# Side-chain replacements in an antibody Fv modelled against a Prevotellaceae sorting-domain protein

The target is a secretion system C-terminal sorting domain-containing protein from Prevotellaceae.

Target sequence: MRMPSATQVAADYEDRVVTVGISRYTGNVQVYVYDANGIVVGYTVSSISGSGTVTLDTSNLPQGDYTLCIILDNATYSGEFLI

Starting Fv, numbered sequentially along each chain: VH: EVQLQQSGVELVRAGSSVKMSCKASGYTFTDYAMNWVKQRPGQGLEWIGYNYAGFGMTAYNEKFKGKTTLTVDKSSSTAYMQLRSLTSEDSAVYFCARSYYEDDETIIDYWGQGTTLTVSS VL: DIQMTQIPSSLSASLGDRVSISCRASQDIEDELNWYQQKPDGTIKLLIYFASKLHSGVPSRFSGSGSGTDYSLTISNLEQEDIATYFCQQLYIVPYTFGGGTKLEIK

This is the structural model for those sequences.
């Protein structure tokens, strides 16, 4: 059975926190959250050595559609989520 | 039987945009990612990025991030790639190819026939 | 980015021959390497995945080997239909880079 489950970059939203897991990477990571109007409503930056996680608190964000954007040195990932 | 049917030959002017398609059949579209690959004449292959139709994220090679937008239409099992601000460097054959992730490995297993893009001045 | 060095860039061989194509990665890719065949009409098919696993429907005269940074594709008993360009690709770290290709001709 083939299922997409794990990748070099994976994200999860649970308990009002966005969690980004990163593997096979050393460098800076920028994480943005955009609202439905394209306005930045969350931002953090971290350094990863080999692997790590980055979290972003969304407790103060209203219900709605959001876009997560994760920027590595050589790649950009994006995905949508609901609060 | 898995099939990826790509849209036809594109002849477009420099500075414009183009959107090409890759229609999938023979499998559950939302279980797989769709990759896009560029091949210039006499050149090697370059990976552009992938997009999941279901659960998962879109990934872009940084070289192509400002050039490309990858989207899907679940209802038609079709993946799209838009190229913007076209130049002669964008003239190439573009392939779609599906992939999945299993046992900590990524496998790209089936390819479309390619779409030839020619950018004229 | 991981660089993939593929040699030779071209080769010519006879029907029935055994040939090998080399692919070297700029860092350990932990066997996350595919081999592809591109026919003269431009169509591309997967031959080998995870360095050594044969894709369904691919003749057993194709085999893959190697580990770490050094990988090989071997074709035994060359047939007319094997006229193609062969590419390796690492799938360890995005961007998923390709080797430069090996054009195989049958003389």
């Amino acid at each position: 059975m083939r299922m997409p489950s794990a990748t070099q970059v994976a994200a999860d939203y649970e308990d009002r926190v966005v969690t980004v897991g990163i593997s096979r990477y050393t460098g800076n990571v920028q994480v943005y959250v955009y609202d439905a109007n394209g306005i930045v409503v969350g931002y953090t930056v971290s350094s990863i050595s080999g692997s790590g996680t980055v979290t972003l608190d969304t407790s103060n964000l209203p219900q709605g559609d959001y876009t997560l954007c994760i920027i590595l040195d050589n790649a950009t990932y994006s995905g949508e989520f609901l609060i | 039987e898995v099939q990826l049917q790509q849209s036809g030959v594109e002849l477009v002017r420099a500075g414009s945009s183009v959107k090409m398609s890759c229609k999938a059949s023979g499998y559950t579209f939302t279980d797989y990612a769709m990759n896009w690959v560029k091949q210039r004449p006499g050149q090697g292959l370059e990976w552009i990025g992938y997009n999941y139709a279901g659960f998962g994220m879109t990934a872009y090679n940084e070289k192509f991030k400002g050039k490309t937008t990858l989207t899907v239409d679940k209802s038609s099992s079709t993946a799209y790639m838009q190229l913007r601000s076209l130049t002669s460097e964008d003239s190439a054959v573009y392939f779609c190819a599906r992939s999945y992730y299993e046992d900590d490995e990524t496998i790209i297993d089936y390819w479309g026939q390619g779409t030839t893009l020619t950018v004229s001045s | 980015d991981i660089q993939m060095t593929q040699i030779p860039s071209s080769l010519s061989a006879s029907l029935g021959d055994r040939v090998s194509i080399s692919c070297r990665a700029s860092q350990d890719i932990e066997d996350e390497l595919n081999w592809y065949q591109q026919k003269p009409d431009g169509t591309i098919k997967l031959l080998i995945y995870f360095a050594s696993k044969l894709h369904s429907g691919v003749p057993s005269r194709f085999s893959g080997s190697g580990s770490g940074t050094d990988y090989s594709l071997t074709i035994s008993n060359l047939e007319q239909e094997d006229i193609a360009t062969y590419f390796c690709q690492q799938l360890y770290i995005v961007p998923y880079t390709f080797g430069g290709g090996t054009k195989l001709e049958i003389k």

All structures and outcomes described here come from computational prediction of the binding interface, not from measurement.

## 1. Heavy-chain D31S/A59G

The likely effect of heavy-chain D31S/A59G is that predicted binding becomes much weaker than in the starting design, which remains the incumbent. Asp31 in CDR-H1 has no steady target contact, whereas Ala59 in CDR-H2 rests against target Tyr77. The variant cannot be placed on the target with confidence. Glycine removes a contacting methyl group and may loosen the backbone, but the two replacements are not tested separately.

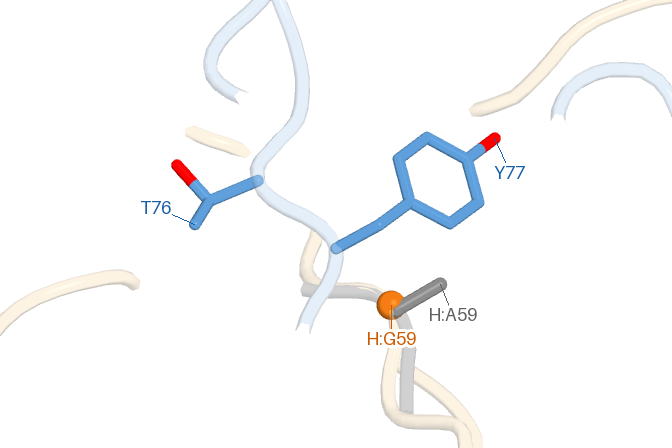
Heavy-chain A59G near target Thr76 and Tyr77, with the variant overlaid on the earlier pose (old side chain gray, new orange, target residues blue). Here and below, any dashes link polar atoms that lie close in one sampled model; the text follows the consensus of the predictions, so the two can differ.

## 2. Heavy-chain A33I

In a word, the prediction for heavy-chain A33I is "better", and this variant becomes the incumbent. Neither alanine nor isoleucine at this CDR-H1 position contacts the target steadily, but heavy-chain Phe55 gains packing against target Pro4. The larger side chain may therefore act indirectly, by supporting the neighbouring CDR-H2 loop.

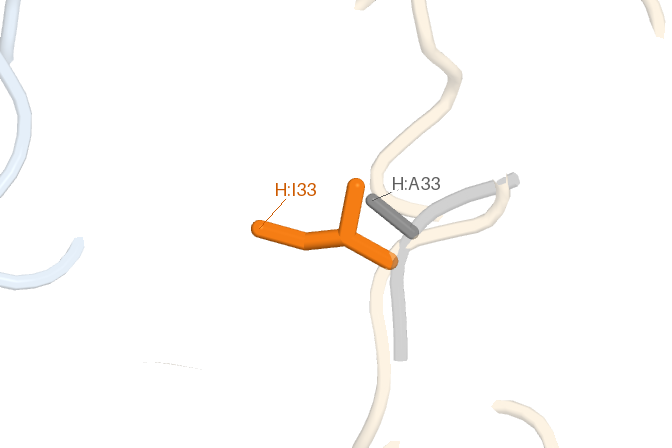
Heavy-chain A33I, with no target residue near enough to be drawn.

## 3. Heavy-chain F55Y/T58I

Heavy-chain F55Y/T58I, both in CDR-H2, strengthens predicted binding and is carried forward. Tyr55 covers target Arg2, Met3 and Pro4 as phenylalanine does, and Ile58 retains threonine's backbone hydrogen bond to target Ser78. Heavy-chain Asp104 loses its packing against target Ala6. The aromatic ring and the β-branched, strand-favoring shape are both conserved, but the contacts neither explain the gain nor assign it to one replacement.

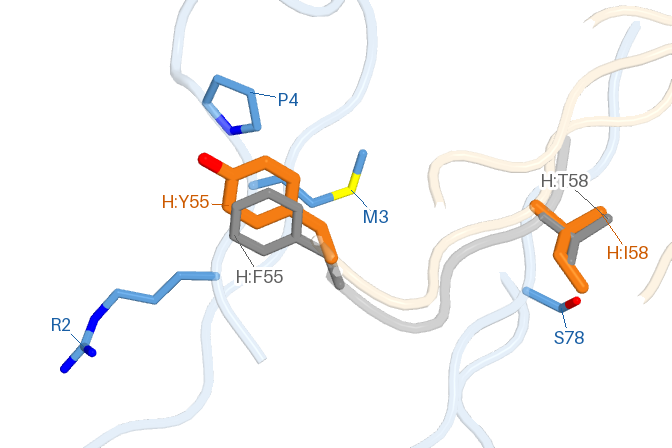
Heavy-chain F55Y/T58I beside target Arg2, Met3, Pro4 and Ser78.

## 4. Heavy-chain Y50L with light-chain V94A

Should heavy-chain Y50L and light-chain V94A be made together, recognition of the target is expected to deteriorate sharply, so the incumbent stands. Tyr50 in CDR-H2 grazes target Tyr77, while leucine makes no steady contact. In CDR-L3, Val94 forms a backbone hydrogen bond to target Gln8; alanine loses it and only brushes Gln8, Asn74, Ala75 and Tyr77. Heavy-chain Met57 gains packing against target Pro4, but the two smaller side chains plausibly leave the region around Tyr77 underfilled.

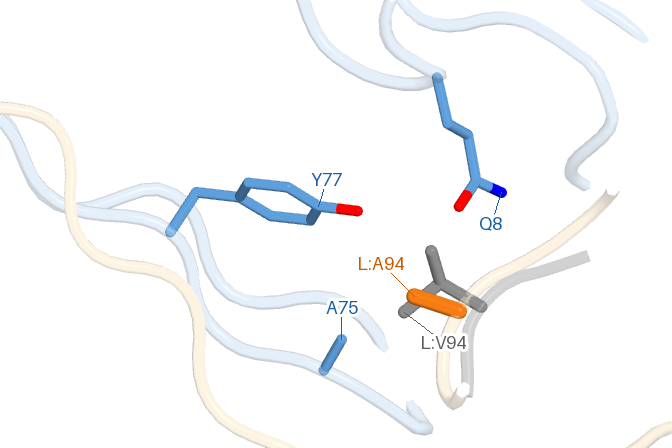
Light-chain V94A with target Gln8, Ala75 and Tyr77.

## 5. Light-chain I93L

In the computational screen, light-chain I93L is predicted to weaken binding and is not retained. Ile93 in CDR-L3 lies against target Arg24, and leucine extends this contact to Gln8. Heavy-chain Asp104 also regains target Ala6, but light-chain Val94 loses its backbone hydrogen bond to Gln8. The added packing may come at the expense of a more valuable polar interaction.

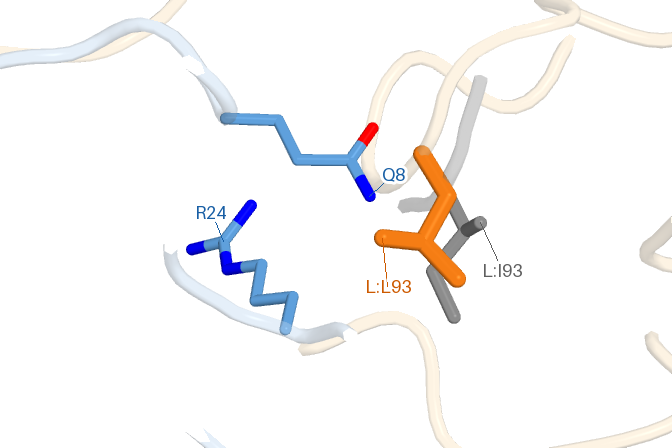
Light-chain I93L beside target Gln8 and Arg24.

## 6. Heavy-chain M57T/I58L

Heavy-chain M57T/I58L is a large predicted loss for binding, leaving the incumbent in place. Met57 lies across target Met3, Tyr77 and Ser78, while Ile58 pairs with the Ser78 backbone. No reliable binding pose emerges for the variant. Threonine lacks methionine's nonpolar reach, and leucine favors an extended backbone less than isoleucine does, so either could be responsible.

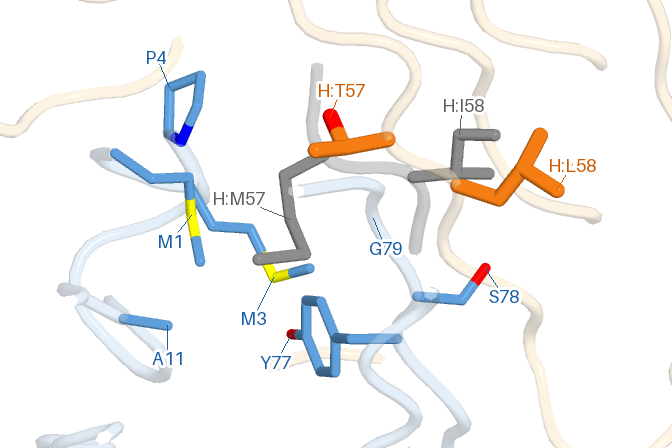
Heavy-chain M57T/I58L among target Met1, Met3, Pro4, Ala11, Tyr77, Ser78 and Gly79.

## 7. Heavy-chain Y52T with light-chain P95F

The predicted effect of heavy-chain Y52T with light-chain P95F is that binding becomes much weaker, and neither is kept. Tyr52 in CDR-H2 rests on target Pro4, a contact that threonine does not sustain. In CDR-L3, Phe95 packs against target Asn74, which proline only skims, and heavy-chain Tyr55 gains a hydrogen bond to the target Ala11 backbone. These additions may not offset losing an aromatic contact and a proline that probably shapes the loop.

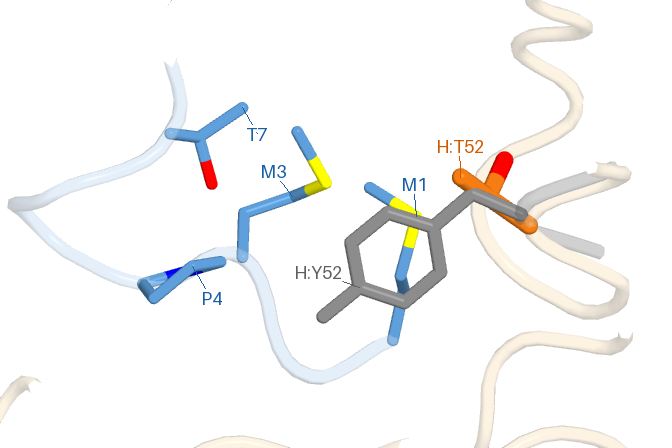
Heavy-chain Y52T with target Met1, Met3, Pro4 and Thr7.

## 8. Light-chain I93S

Light-chain I93S is best summarized as "better" in the prediction, and it gives a new incumbent. Serine gives up isoleucine's packing against target Arg24 and makes only glancing contact with Arg24 and Gln8, while light-chain Val94 gains packing against target Tyr77. Taken with the leucine variant, this suggests that a small polar residue suits these polar neighbours and leaves Val94 room to settle.

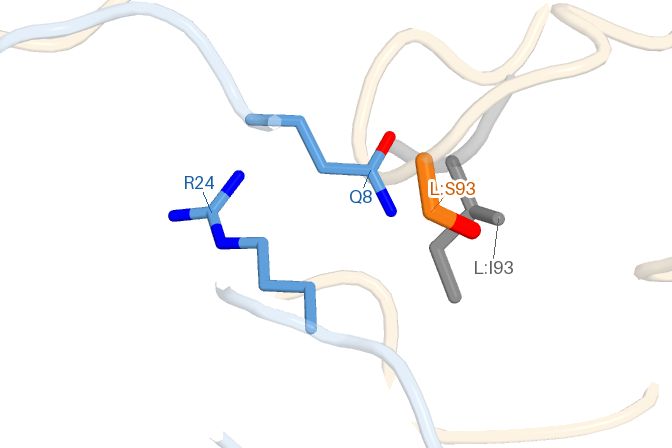
Light-chain I93S next to target Gln8 and Arg24.

## 9. Heavy-chain Y50H with light-chain Y92R

Heavy-chain Y50H with light-chain Y92R greatly weakens predicted binding, and the incumbent is unchanged. Tyr50 lightly contacts target Met3 and Tyr77, while Tyr92 in CDR-L3 packs against target Arg24 and hydrogen-bonds to it through its backbone. The variant's position on the target is uncertain. Arginine would put a positive charge beside Arg24, a plausible penalty, although the smaller histidine may also contribute.

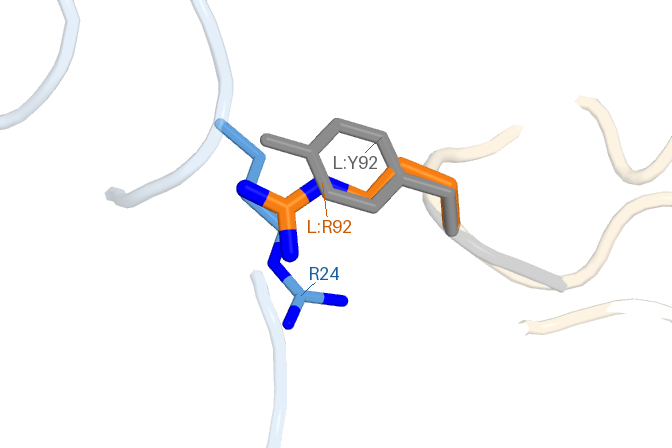
Light-chain Y92R near target Arg24, with the variant overlaid on the earlier pose.

## 10. Light-chain V94I

Should light-chain V94I be made, recognition is predicted to deteriorate greatly, so valine stays. Isoleucine preserves valine's backbone hydrogen bonds to target Gln8 and Asn74 and its packing against Tyr77. Light-chain Ser93 gains a hydrogen bond to Gln8, while heavy-chain Met57 loses its packing against target Ser78. These modest changes do not explain so large a decline, though the site may have little room for extra bulk.

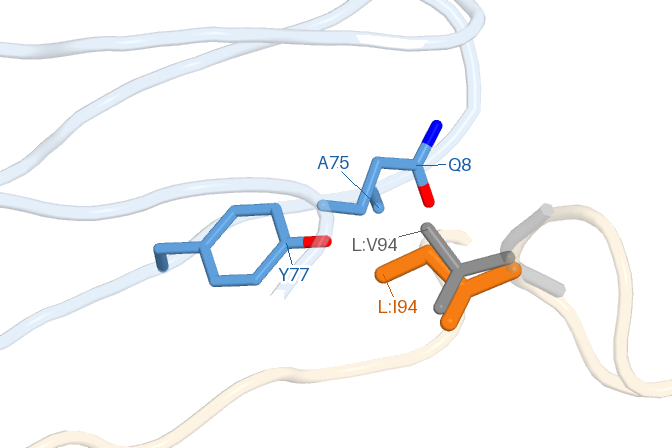
Light-chain V94I among target Gln8, Ala75 and Tyr77.

## 11. Light-chain Y92G

In the screen, light-chain Y92G is predicted to weaken binding greatly and is set aside. Glycine keeps the backbone hydrogen bond to target Arg24 but has no ring to lay against it, and a new hydrogen bond from light-chain Ser93 to target Gln8 does not compensate. The tyrosine side chain itself thus appears important, consistent with the general tendency of aromatic rings to stack against arginine, although glycine may also loosen the loop.

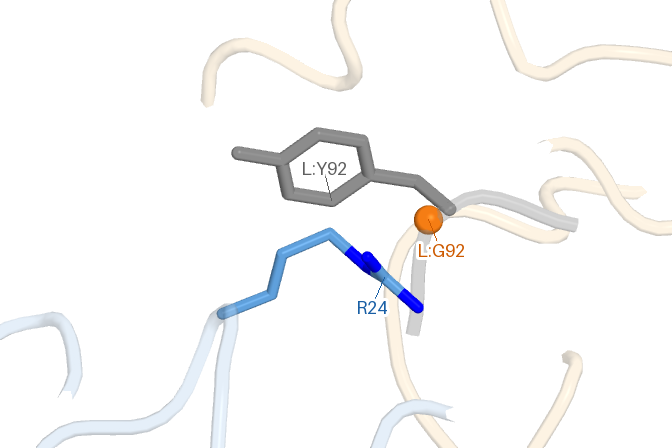
Light-chain Y92G beside target Arg24.

## 12. Heavy-chain G56S/M57F

Heavy-chain G56S/M57F is a predicted gain for binding and becomes the incumbent. Gly56 only brushes target Ser78, Gly79 and Glu80, whereas serine forms a backbone-to-backbone hydrogen bond with Glu80. Phe57 keeps methionine's contacts with target Met3, Tyr77 and Ser78, exchanging Met1 and Gly79 for Val9 and Ile70. Light-chain Val94 loses its packing against Tyr77. Longer pairing along the target strand and a ring seated on a hydrophobic patch could both help; their shares are unresolved.

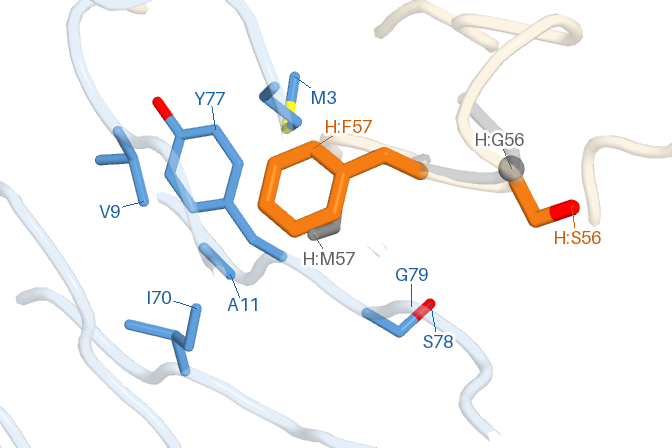
Heavy-chain G56S/M57F with target Met3, Val9, Ala11, Ile70, Tyr77, Ser78 and Gly79.

## 13. Heavy-chain S56N

The expected effect of heavy-chain S56N is that binding becomes neither stronger nor weaker, and the incumbent keeps serine. Asparagine makes the same backbone hydrogen bond with target Glu80. Because this interaction uses main-chain atoms, either small polar side chain appears adequate.

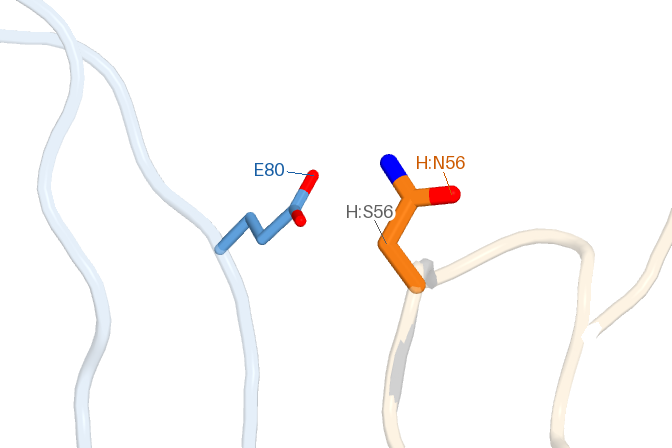
Heavy-chain S56N beside target Glu80.

## 14. Heavy-chain Y50R

For heavy-chain Y50R, the short verdict of the prediction is "much worse", so tyrosine remains. Tyr50 only grazes target Tyr77, and arginine similarly grazes Thr7 and Tyr77, but heavy-chain Tyr52 loses its packing against Thr7. Every variant that replaces Tyr50 fares badly, and this one isolates the position. Its ring may brace the surrounding binding site, a role that its slight target contact would not reveal.

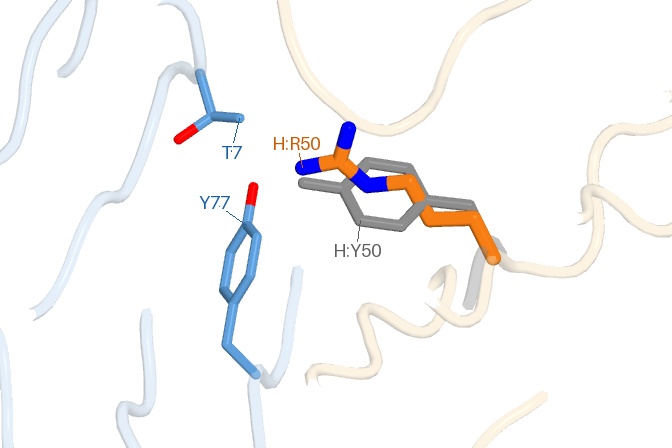
Heavy-chain Y50R near target Thr7 and Tyr77.

## 15. Light-chain S93H/V94N

Light-chain S93H/V94N sharply weakens modelled binding and is not adopted. In the incumbent, Ser93 sits lightly against target Gln8 and Arg24, and the Val94 backbone hydrogen-bonds to Gln8 and Asn74. The variant yields no dependable pose. Histidine restores bulk where serine is favored, and asparagine puts a polar amide in place of a compact nonpolar group; either might disturb CDR-L3.

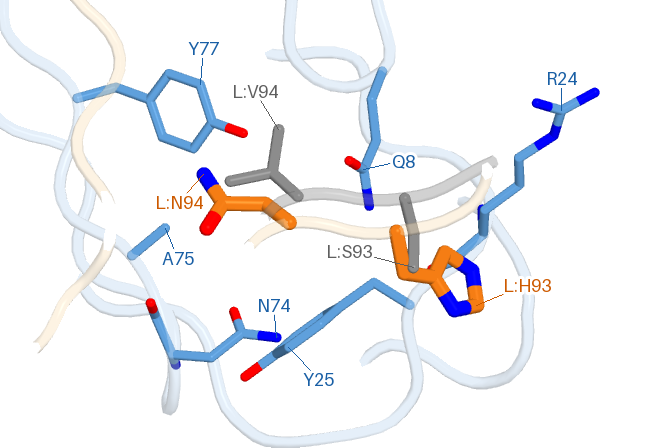
Light-chain S93H/V94N overlaid on the earlier pose, with target Gln8, Arg24, Tyr25, Asn74, Ala75 and Tyr77.

## 16. Heavy-chain F57L

Should heavy-chain F57L be made, recognition is expected to deteriorate greatly, so phenylalanine is retained. Leucine contacts target Val9, Ala10 and Ala11 but gives up the ring's packing against Met3, Ile70, Tyr77 and Ser78. Heavy-chain Tyr52 also loses target Thr7, and the hydrogen bonds from heavy-chain Ser56 to Glu80 and light-chain Val94 to Asn74 disappear. Hydrophobicity alone seems insufficient: this position probably needs the reach of methionine or, in this setting, phenylalanine.

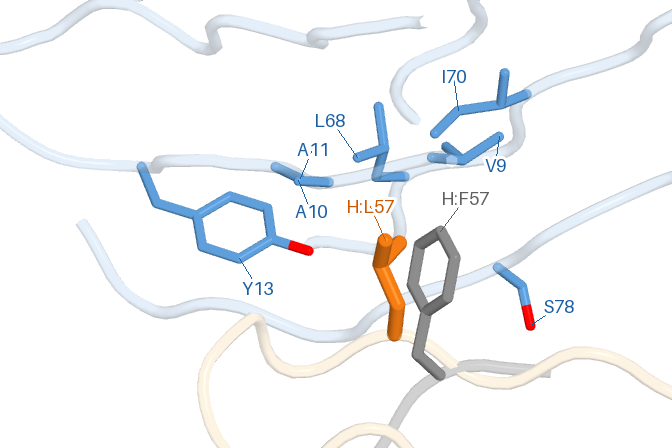
Heavy-chain F57L among target Val9, Ala10, Ala11, Tyr13, Leu68, Ile70 and Ser78.

## 17. Heavy-chain Y55P/Y101R

In the screen, heavy-chain Y55P/Y101R is predicted to weaken binding substantially, and the incumbent stands. Proline replaces the packing of Tyr55 against target Arg2, Met3 and Pro4 with a faint contact to Arg2. In CDR-H3, Arg101 keeps tyrosine's contacts with target Ala6 and Thr7 and adds a hydrogen bond to the Ala6 backbone, but brings its positive charge close to target Arg24. Heavy-chain Tyr52 also loses Thr7. Lost aromatic packing and charge repulsion are both plausible causes.

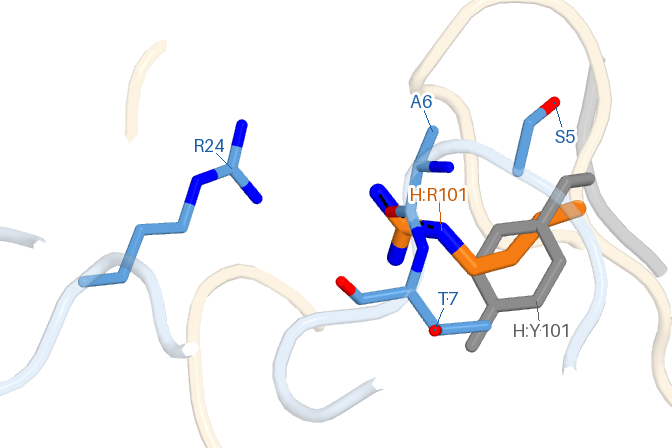
Heavy-chain Y101R with target Ser5, Ala6, Thr7 and Arg24.

## The final design and the preferences of the target

The best design is variant 12, which carries heavy-chain A33I/F55Y/G56S/M57F/T58I and light-chain I93S. It is predicted to bind far better than the starting Fv, and its interface is modelled with confidence.

Final sequence: VH: EVQLQQSGVELVRAGSSVKMSCKASGYTFTDYIMNWVKQRPGQGLEWIGYNYAGYSFIAYNEKFKGKTTLTVDKSSSTAYMQLRSLTSEDSAVYFCARSYYEDDETIIDYWGQGTTLTVSS VL: DIQMTQIPSSLSASLGDRVSISCRASQDIEDELNWYQQKPDGTIKLLIYFASKLHSGVPSRFSGSGSGTDYSLTISNLEQEDIATYFCQQLYSVPYTFGGGTKLEIK

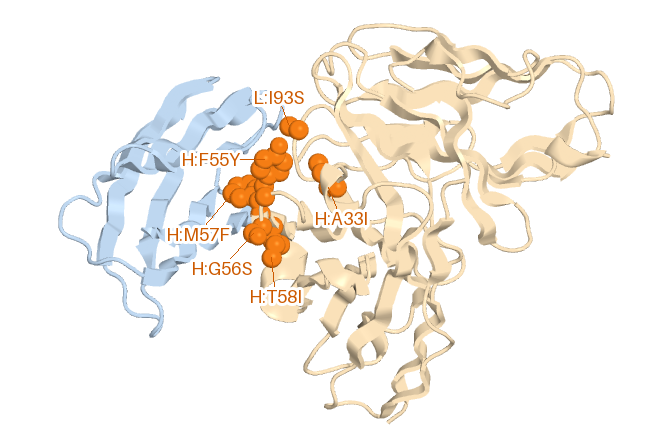
The final complex, with the target in pale blue, the binder in pale orange and the side chains that differ from the start as orange spheres.

The predictions favor a heavy chain that runs alongside the target's Thr76–Glu80 strand. Heavy-chain Ser56, Ile58, Tyr60 and Glu62 pair through their backbones with target Glu80, Ser78, Thr76 and Asn74, respectively, while Ala59 rests on Tyr77 and Glu62 and Lys65 also hydrogen-bond to Thr76. Position 56 accepts serine or asparagine. Position 57 favors a large hydrophobic side chain, with phenylalanine spanning target Met3, Val9, Ile70, Tyr77 and Ser78. Heavy-chain Tyr52, Tyr55 and Tyr101 supply aromatic cover for the target's N-terminal loop, and Tyr50 and Ile33 appear to help indirectly.

On the light chain, the favored design meets target Arg24 with a salt bridge from Glu32 and the ring of Tyr92. It keeps position 93 small and polar, holds valine at 94 with its backbone bonded to target Gln8 and Asn74, and retains Pro95 against Asn74.

The predictions argue against replacing heavy-chain Tyr50 or light-chain Tyr92, shortening heavy-chain residue 57 to leucine, or placing leucine at light-chain 93 or isoleucine at 94. Less certainly, since the evidence comes from paired replacements, they also disfavor removing the rings at heavy-chain 52 and 55 and adding positive charge near target Arg24.